The target is 2-amino-4-hydroxy-6-hydroxymethyldihydropteridine pyrophosphokinase from Prevotellaceae, an enzyme of folate biosynthesis. The site is mainly one face of a helix, together with nearby loop residues, and the binder is a 63-residue minibinder that lays two helices against it.

Target sequence: MADEKQIIIAIGSNYNPRHNLSHAEMILRKHFPNIIFSKPMHTTPIGIVSSDFINRIALCSTVKPLDMILKDIKQMEQTCGNTDRLRRQGIVVIDIDILKYGDKKMHIDDWQRPYIQQLLKEMNLI

Starting binder sequence: NDDEGLSEEERERRRERRAPILDVIFDTYEAIEARALRDGDDALLARAVDTFEAILVYVPYNV

The middle of the site is formed by the target's H19, S22, H23, M26 and I27. Basic side chains flank them, R18 at one end and R29 and K30 at the other. All structures and binding effects here are predictions rather than measurements, and they could be mistaken. Each design is made from, and compared with, the best one so far, called the reference, which at first is the starting binder.

## Design 1: E53L

The E53L variant is predicted to perform far worse against the target than the reference. The binder's E53, on helix 2, forms a salt bridge with the target's K30, which leucine cannot do. Leaving that lysine without its partner is a plausible cost in this background. The variant has no reliable modelled placement on the target, however, so we cannot say what the leucine does instead. The reference is unchanged.

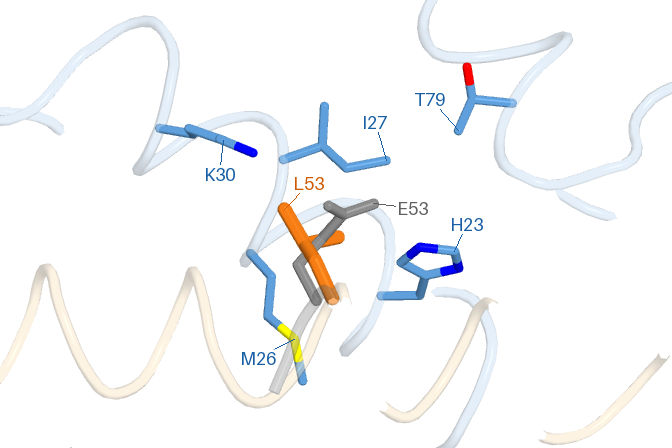
E53L laid onto the reference pose near target H23, M26, I27, K30 and T79, with the old side chain in gray, the new one in orange and the target's residues in blue. These views use one predicted model apiece and draw its polar contacts as dashes; the text goes by what most predictions agree on, which may be fewer bonds.

## Design 2: D27G

D27G leaves the binder's predicted hold on the target about as it was. On helix 1, D27 makes a salt bridge with the target's R18, whereas glycine only grazes it. The hydrogen bond from binder E30 to target S22 also goes. In the reference, the binder's D23 and E30 pair with R18 as well, so a third carboxylate is probably dispensable. The replacement is not kept here.

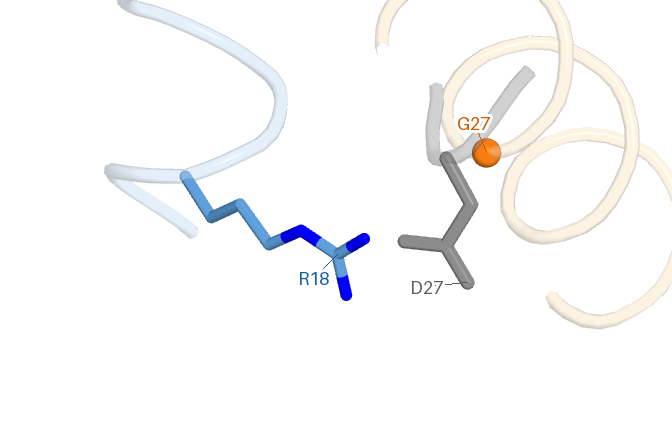
D27G beside the target's R18.

## Design 3: V63Y

Given V63Y, the variant is expected to roughly equal the reference in binding. V63 ends the binder's C-terminal loop and has no consistent contact with the target. The longer tyrosine just reaches the target's Y15, R85 and L86. Meanwhile, binder Y61 gains a hydrogen bond to target N20, and binder E30 loses its bond to target S22. Glancing contacts and an exchange of hydrogen bonds seem to add up to little, and V63 stays.

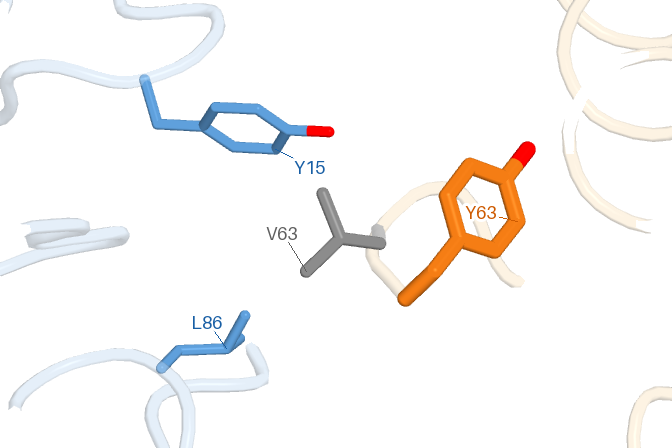
V63Y with the target's Y15 and L86.

## Design 4: R11G/E30D

In the prediction, R11G/E30D performs on par with the reference. Both positions lie on helix 1. R11 sits close to the target's R85, and glycine removes that meeting of positive charges without making a contact of its own. At position 30, the shorter aspartate keeps the salt bridge to target R18 but not the hydrogen bond to S22. A small benefit may cancel a small cost, or neither may matter much. Neither replacement is carried forward.

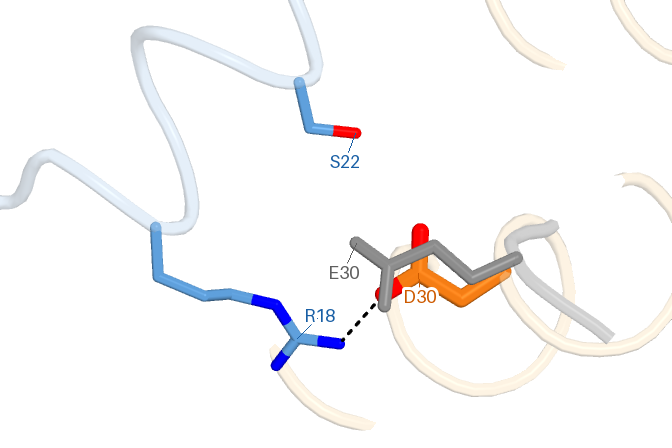
E30D with the target's R18 and S22.

## Design 5: A19Q/D42K

A19Q/D42K tightens the computed hold on the target relative to the reference. On helix 1, the binder's A19 brushes target H19, and glutamine extends this light contact to N16. Position 42, on helix 2, has no lasting contact as either aspartate or lysine, and the bond between binder E30 and target S22 is lost. These contacts do not really explain the gain, and we cannot assign it to either replacement. Both are carried into the new reference.

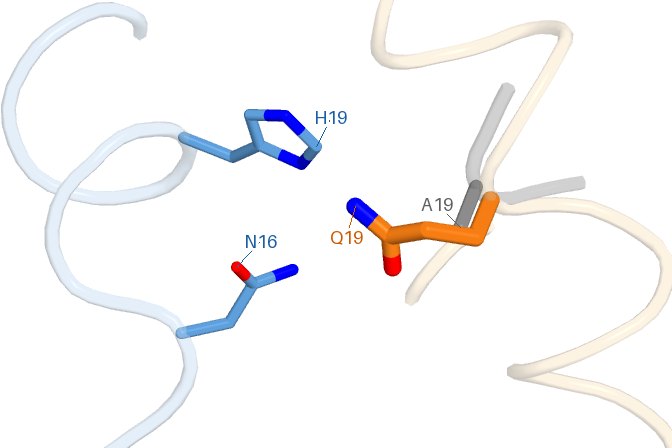
A19Q near the target's N16 and H19.

## Design 6: Y61V

With Y61V, the variant is expected to surpass the reference in binding by a wide margin. Y61, in the binder's C-terminal loop, rests against the target's H23 and hydrogen bonds to it. Valine gives up that bond but packs against both H19 and H23.

The effects spread beyond this position. Binder N62 gains a hydrogen bond to target N20, binder E30 recovers its bond to target S22, and binder R11 is no longer close to target R85. A reasonable reading is that the compact side chain lets the loop, and perhaps the whole binder, settle more comfortably. This design becomes the reference.

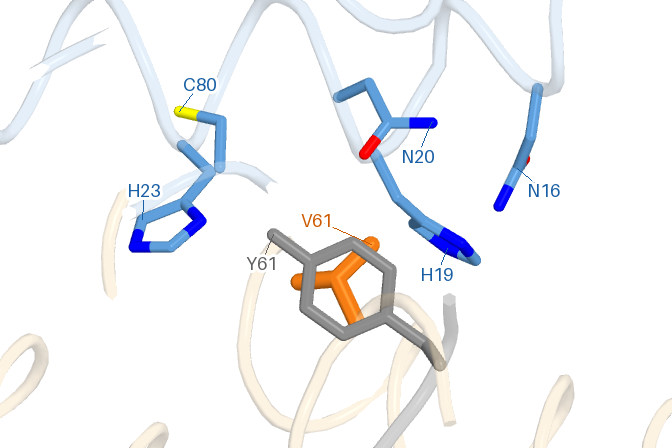
Y61V among the target's N16, H19, N20, H23 and C80.

## Design 7: D27G/E53L

The D27G/E53L variant is predicted to perform better than the reference. Position 27 again gives up its salt bridge to the target's R18, while binder D23 regains one with that arginine. Position 53 trades its salt bridge to target K30 for packing against M26 and I27, nonpolar side chains that suit leucine.

In the starting binder, D27G alone is about neutral and E53L alone is very costly, so context evidently matters. In the present model, the binder's D50 pairs with K30, which may free position 53 for a hydrophobic role. We cannot separate the influence of G27 from that of the replacements already adopted. The reference now carries A19Q/D27G/D42K/E53L/Y61V.

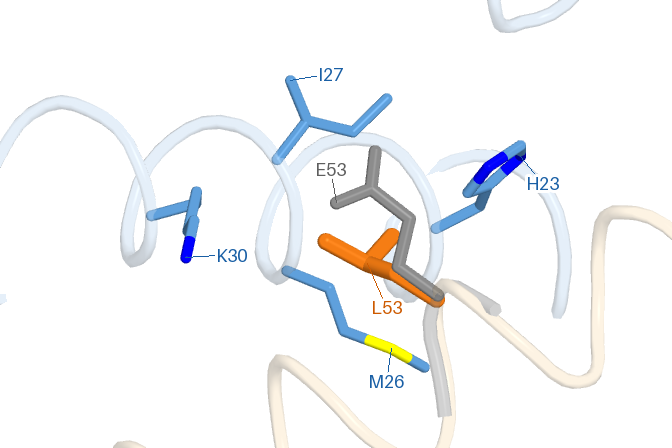
E53L with the target's H23, M26, I27 and K30.

## Design 8: L45Y

L45Y leaves the modelled hold far looser than that of the reference. L45, on helix 2, lies against the target's R29, whose long aliphatic stem can offer a surface to a nonpolar neighbour. The tyrosine variant cannot be placed on the target with confidence. Its rigid, longer side chain may simply not fit the space that leucine occupies, and L45 is retained.

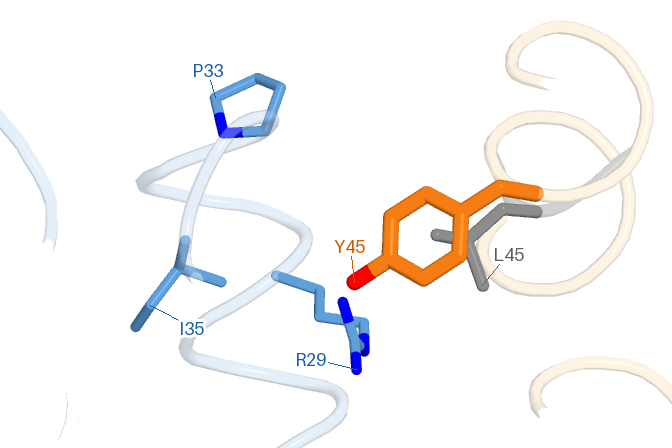
L45Y laid onto the reference pose, with the target's R29, P33 and I35.

## Design 9: F52V/L53P

Given F52V/L53P, binding is expected to fall far short of the reference. These neighbours on helix 2 both cover the target's M26, and L53 reaches I27 too. Valine offers much less surface than phenylalanine, while proline lacks the backbone NH that a helix needs for regular hydrogen bonding. Either could undo the hydrophobic centre of the interface, but the two come together and yield no trustworthy complex. Both are dropped.

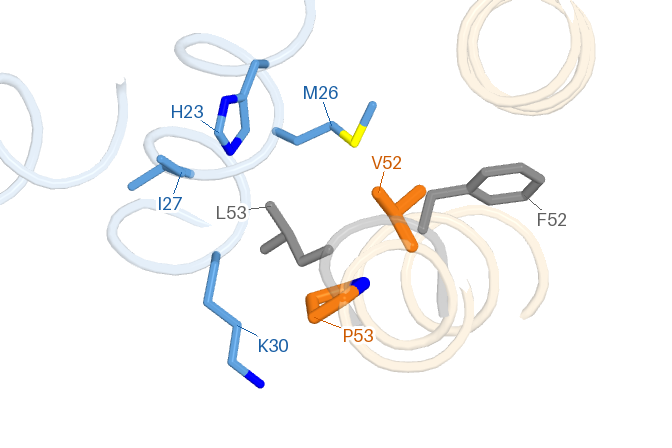
F52V/L53P overlaid on the reference pose, with the target's H23, M26, I27 and K30.

## Design 10: E33D

The E33D variant is computed to perform far worse than the reference. On helix 1, E33 forms a salt bridge with the target's R29 while lying near the target's acidic E25. Aspartate keeps the charge but is one methylene shorter, so it might lose its reach to the arginine and still feel the repulsion. That remains an inference, since the variant's position on the target is uncertain. E33 stays.

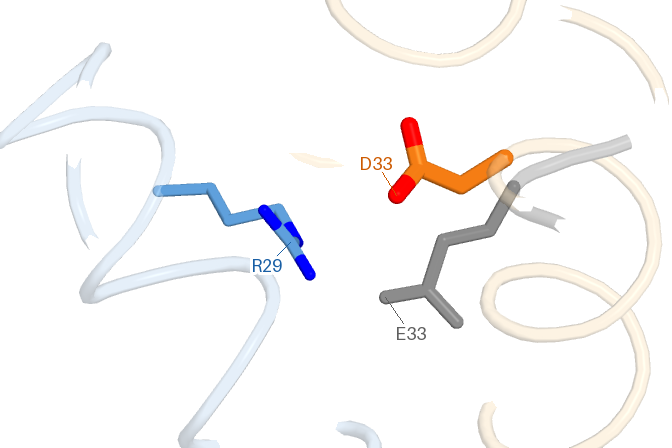
E33D laid onto the reference pose beside the target's R29.

## Design 11: L45F

L45F greatly loosens the predicted hold. The leucine that packs against target R29 again gives way to an aromatic ring, and again no dependable binding mode emerges. Phenylalanine lacks the hydroxyl of tyrosine, so that group alone cannot account for the trouble at this position. The size or flat shape of the ring is the likelier cause, and the reference keeps its leucine.

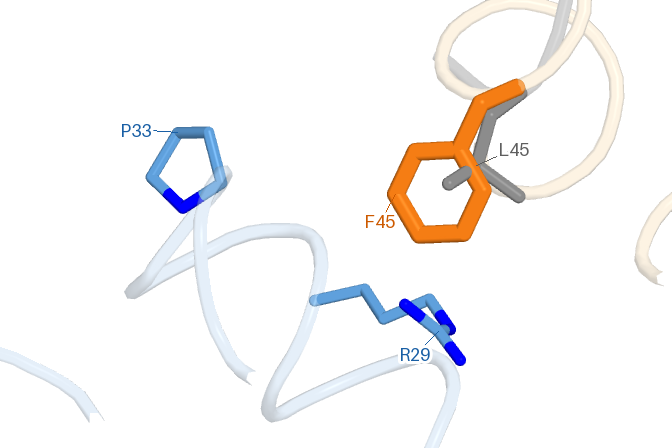
L45F overlaid on the reference pose, with the target's R29 and P33.

## Design 12: E33D/N62D

With E33D/N62D, the variant is expected to bind far less well than the reference. Besides shortening the partner of target R29, this design alters the binder's loop, where N62 hydrogen bonds to the target's N20 and the backbone of C80. Aspartate has a similar shape, but it adds a charge and its side chain cannot donate a hydrogen bond. The modelling settles on no convincing complex. Because E33D is already very costly alone, we learn little about N62D itself, and neither is kept.

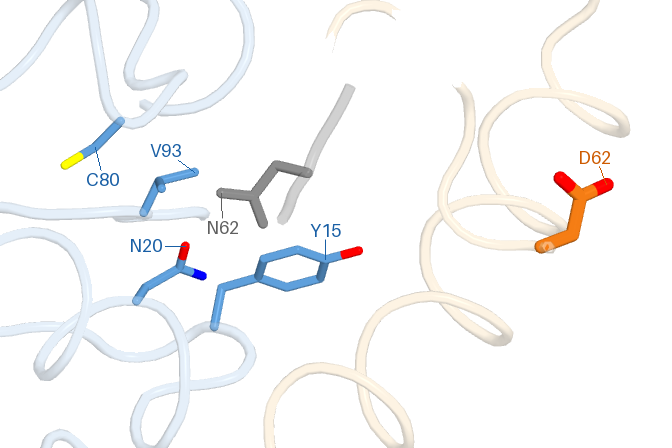
N62D laid onto the reference pose, with the target's Y15, N20, C80 and V93.

## Design 13: V49F

Against the target, V49F is predicted to perform far worse than the reference. V49, on helix 2, nestles among the target's M26, R29 and K30. A phenyl ring in that enclosed spot would probably push the helices apart, though there is no reliable model of the variant complex to confirm it. Valine is retained.

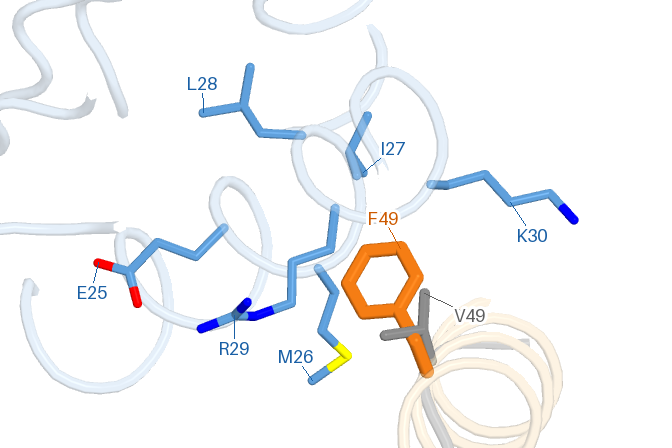
V49F overlaid on the reference pose, with the target's E25, M26, I27, L28, R29 and K30.

## Design 14: Q19R

Q19R leaves the computed hold much looser. In the reference, the binder's Q19 on helix 1 hydrogen bonds to the target's H19. Arginine is longer and brings positive charge toward the end of the site that already carries target R18. Either feature could be responsible, and the variant's placement is too uncertain to tell. Q19 stays.

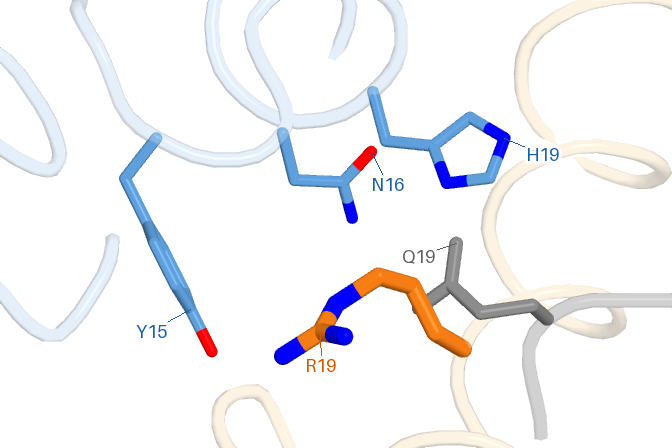
Q19R laid onto the reference pose, with the target's Y15, N16 and H19.

## Design 15: Y29F

Given Y29F, the variant is expected to fall well short of the reference in binding, and it finds no well-defined place on the target. Y29, on helix 1, packs against the target's M26. Phenylalanine keeps the ring and removes only the hydroxyl, which shows no hydrogen bond to the target in the reference. The contacts therefore leave this large loss unexplained. Tyrosine is kept.

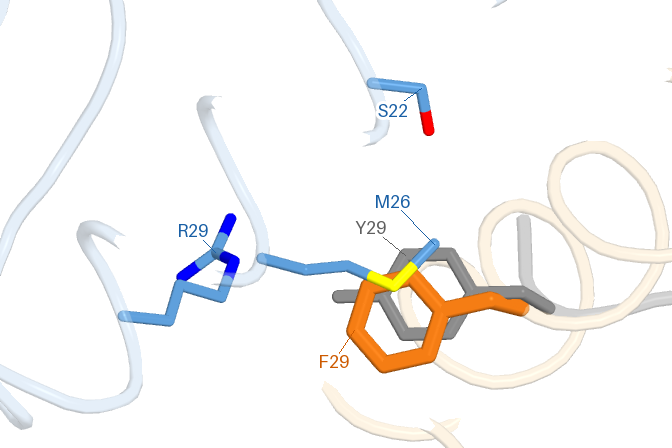
Y29F overlaid on the reference pose, with the target's S22, M26 and R29.

## Design 16: E8I/L53E

The E8I/L53E variant performs far worse than the reference in the prediction. Position 8, on helix 1, makes no persistent target contact before or after. At position 53, leucine's packing against target M26 and I27 gives way to a glutamate that only skims M26, I27 and T79, without restoring the starting binder's salt bridge to K30. Lost packing is the more obvious explanation, although an effect of E8I cannot be excluded. Neither replacement is adopted.

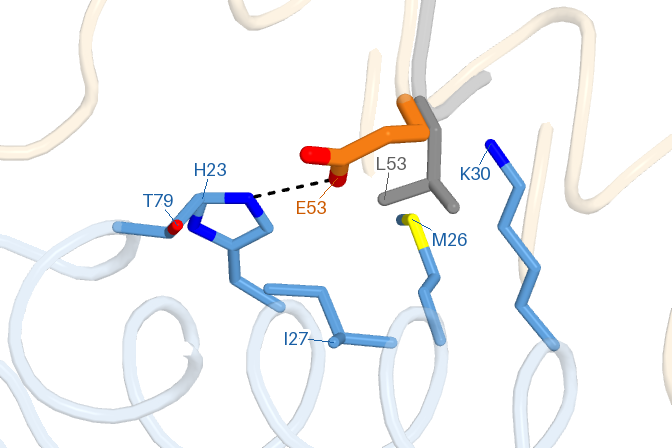
L53E with the target's H23, M26, I27, K30 and T79.

## What the target wants from a binder

The best design overall is design 7, which carries A19Q/D27G/D42K/E53L/Y61V and is predicted to bind far better than the starting binder, with a confidently modelled interface.

Its sequence: NDDEGLSEEERERRRERRQPILDVIFGTYEAIEARALRDGDKALLARAVDTFLAILVYVPVNV

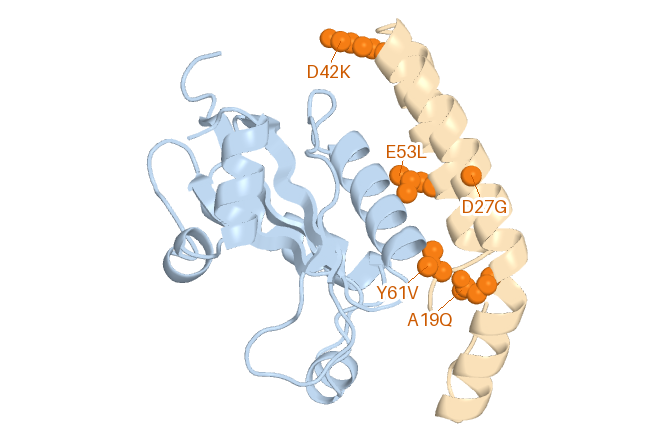
The whole final complex, with the target in pale blue, the binder in pale orange and the side chains that differ from the start as orange spheres.

The predictions favor a closely fitted hydrophobic centre around the target's M26, supplied by the binder's F26, Y29, V49, F52, L53 and L56, with L45 alongside on target R29. They prefer aliphatic side chains to rings at 45 and 49, and tyrosine to phenylalanine at 29. Leucine at 53 is favored only in the later background, where binder D50 pairs with target K30.

Around that centre, they favor acidic partners for the target's basic residues: binder D23 and E30 for R18, and a full-length glutamate at 33 for R29. An extra acid at 27 appears unnecessary. In the binder's loop, compact valine at 61 is strongly preferred to tyrosine beside target H23. Neutral amides complete the modelled interface, with binder Q19 bonding to target H19 and binder N62 to target N20 and C80.

On these predictions, the things to avoid are aromatic bulk at 45 or 49, a shortened acid at 33, arginine at 19, loss of the hydroxyl at 29, and a smaller residue at 52 combined with proline at 53. Any choice at 53 is best judged in the sequence that will actually carry it.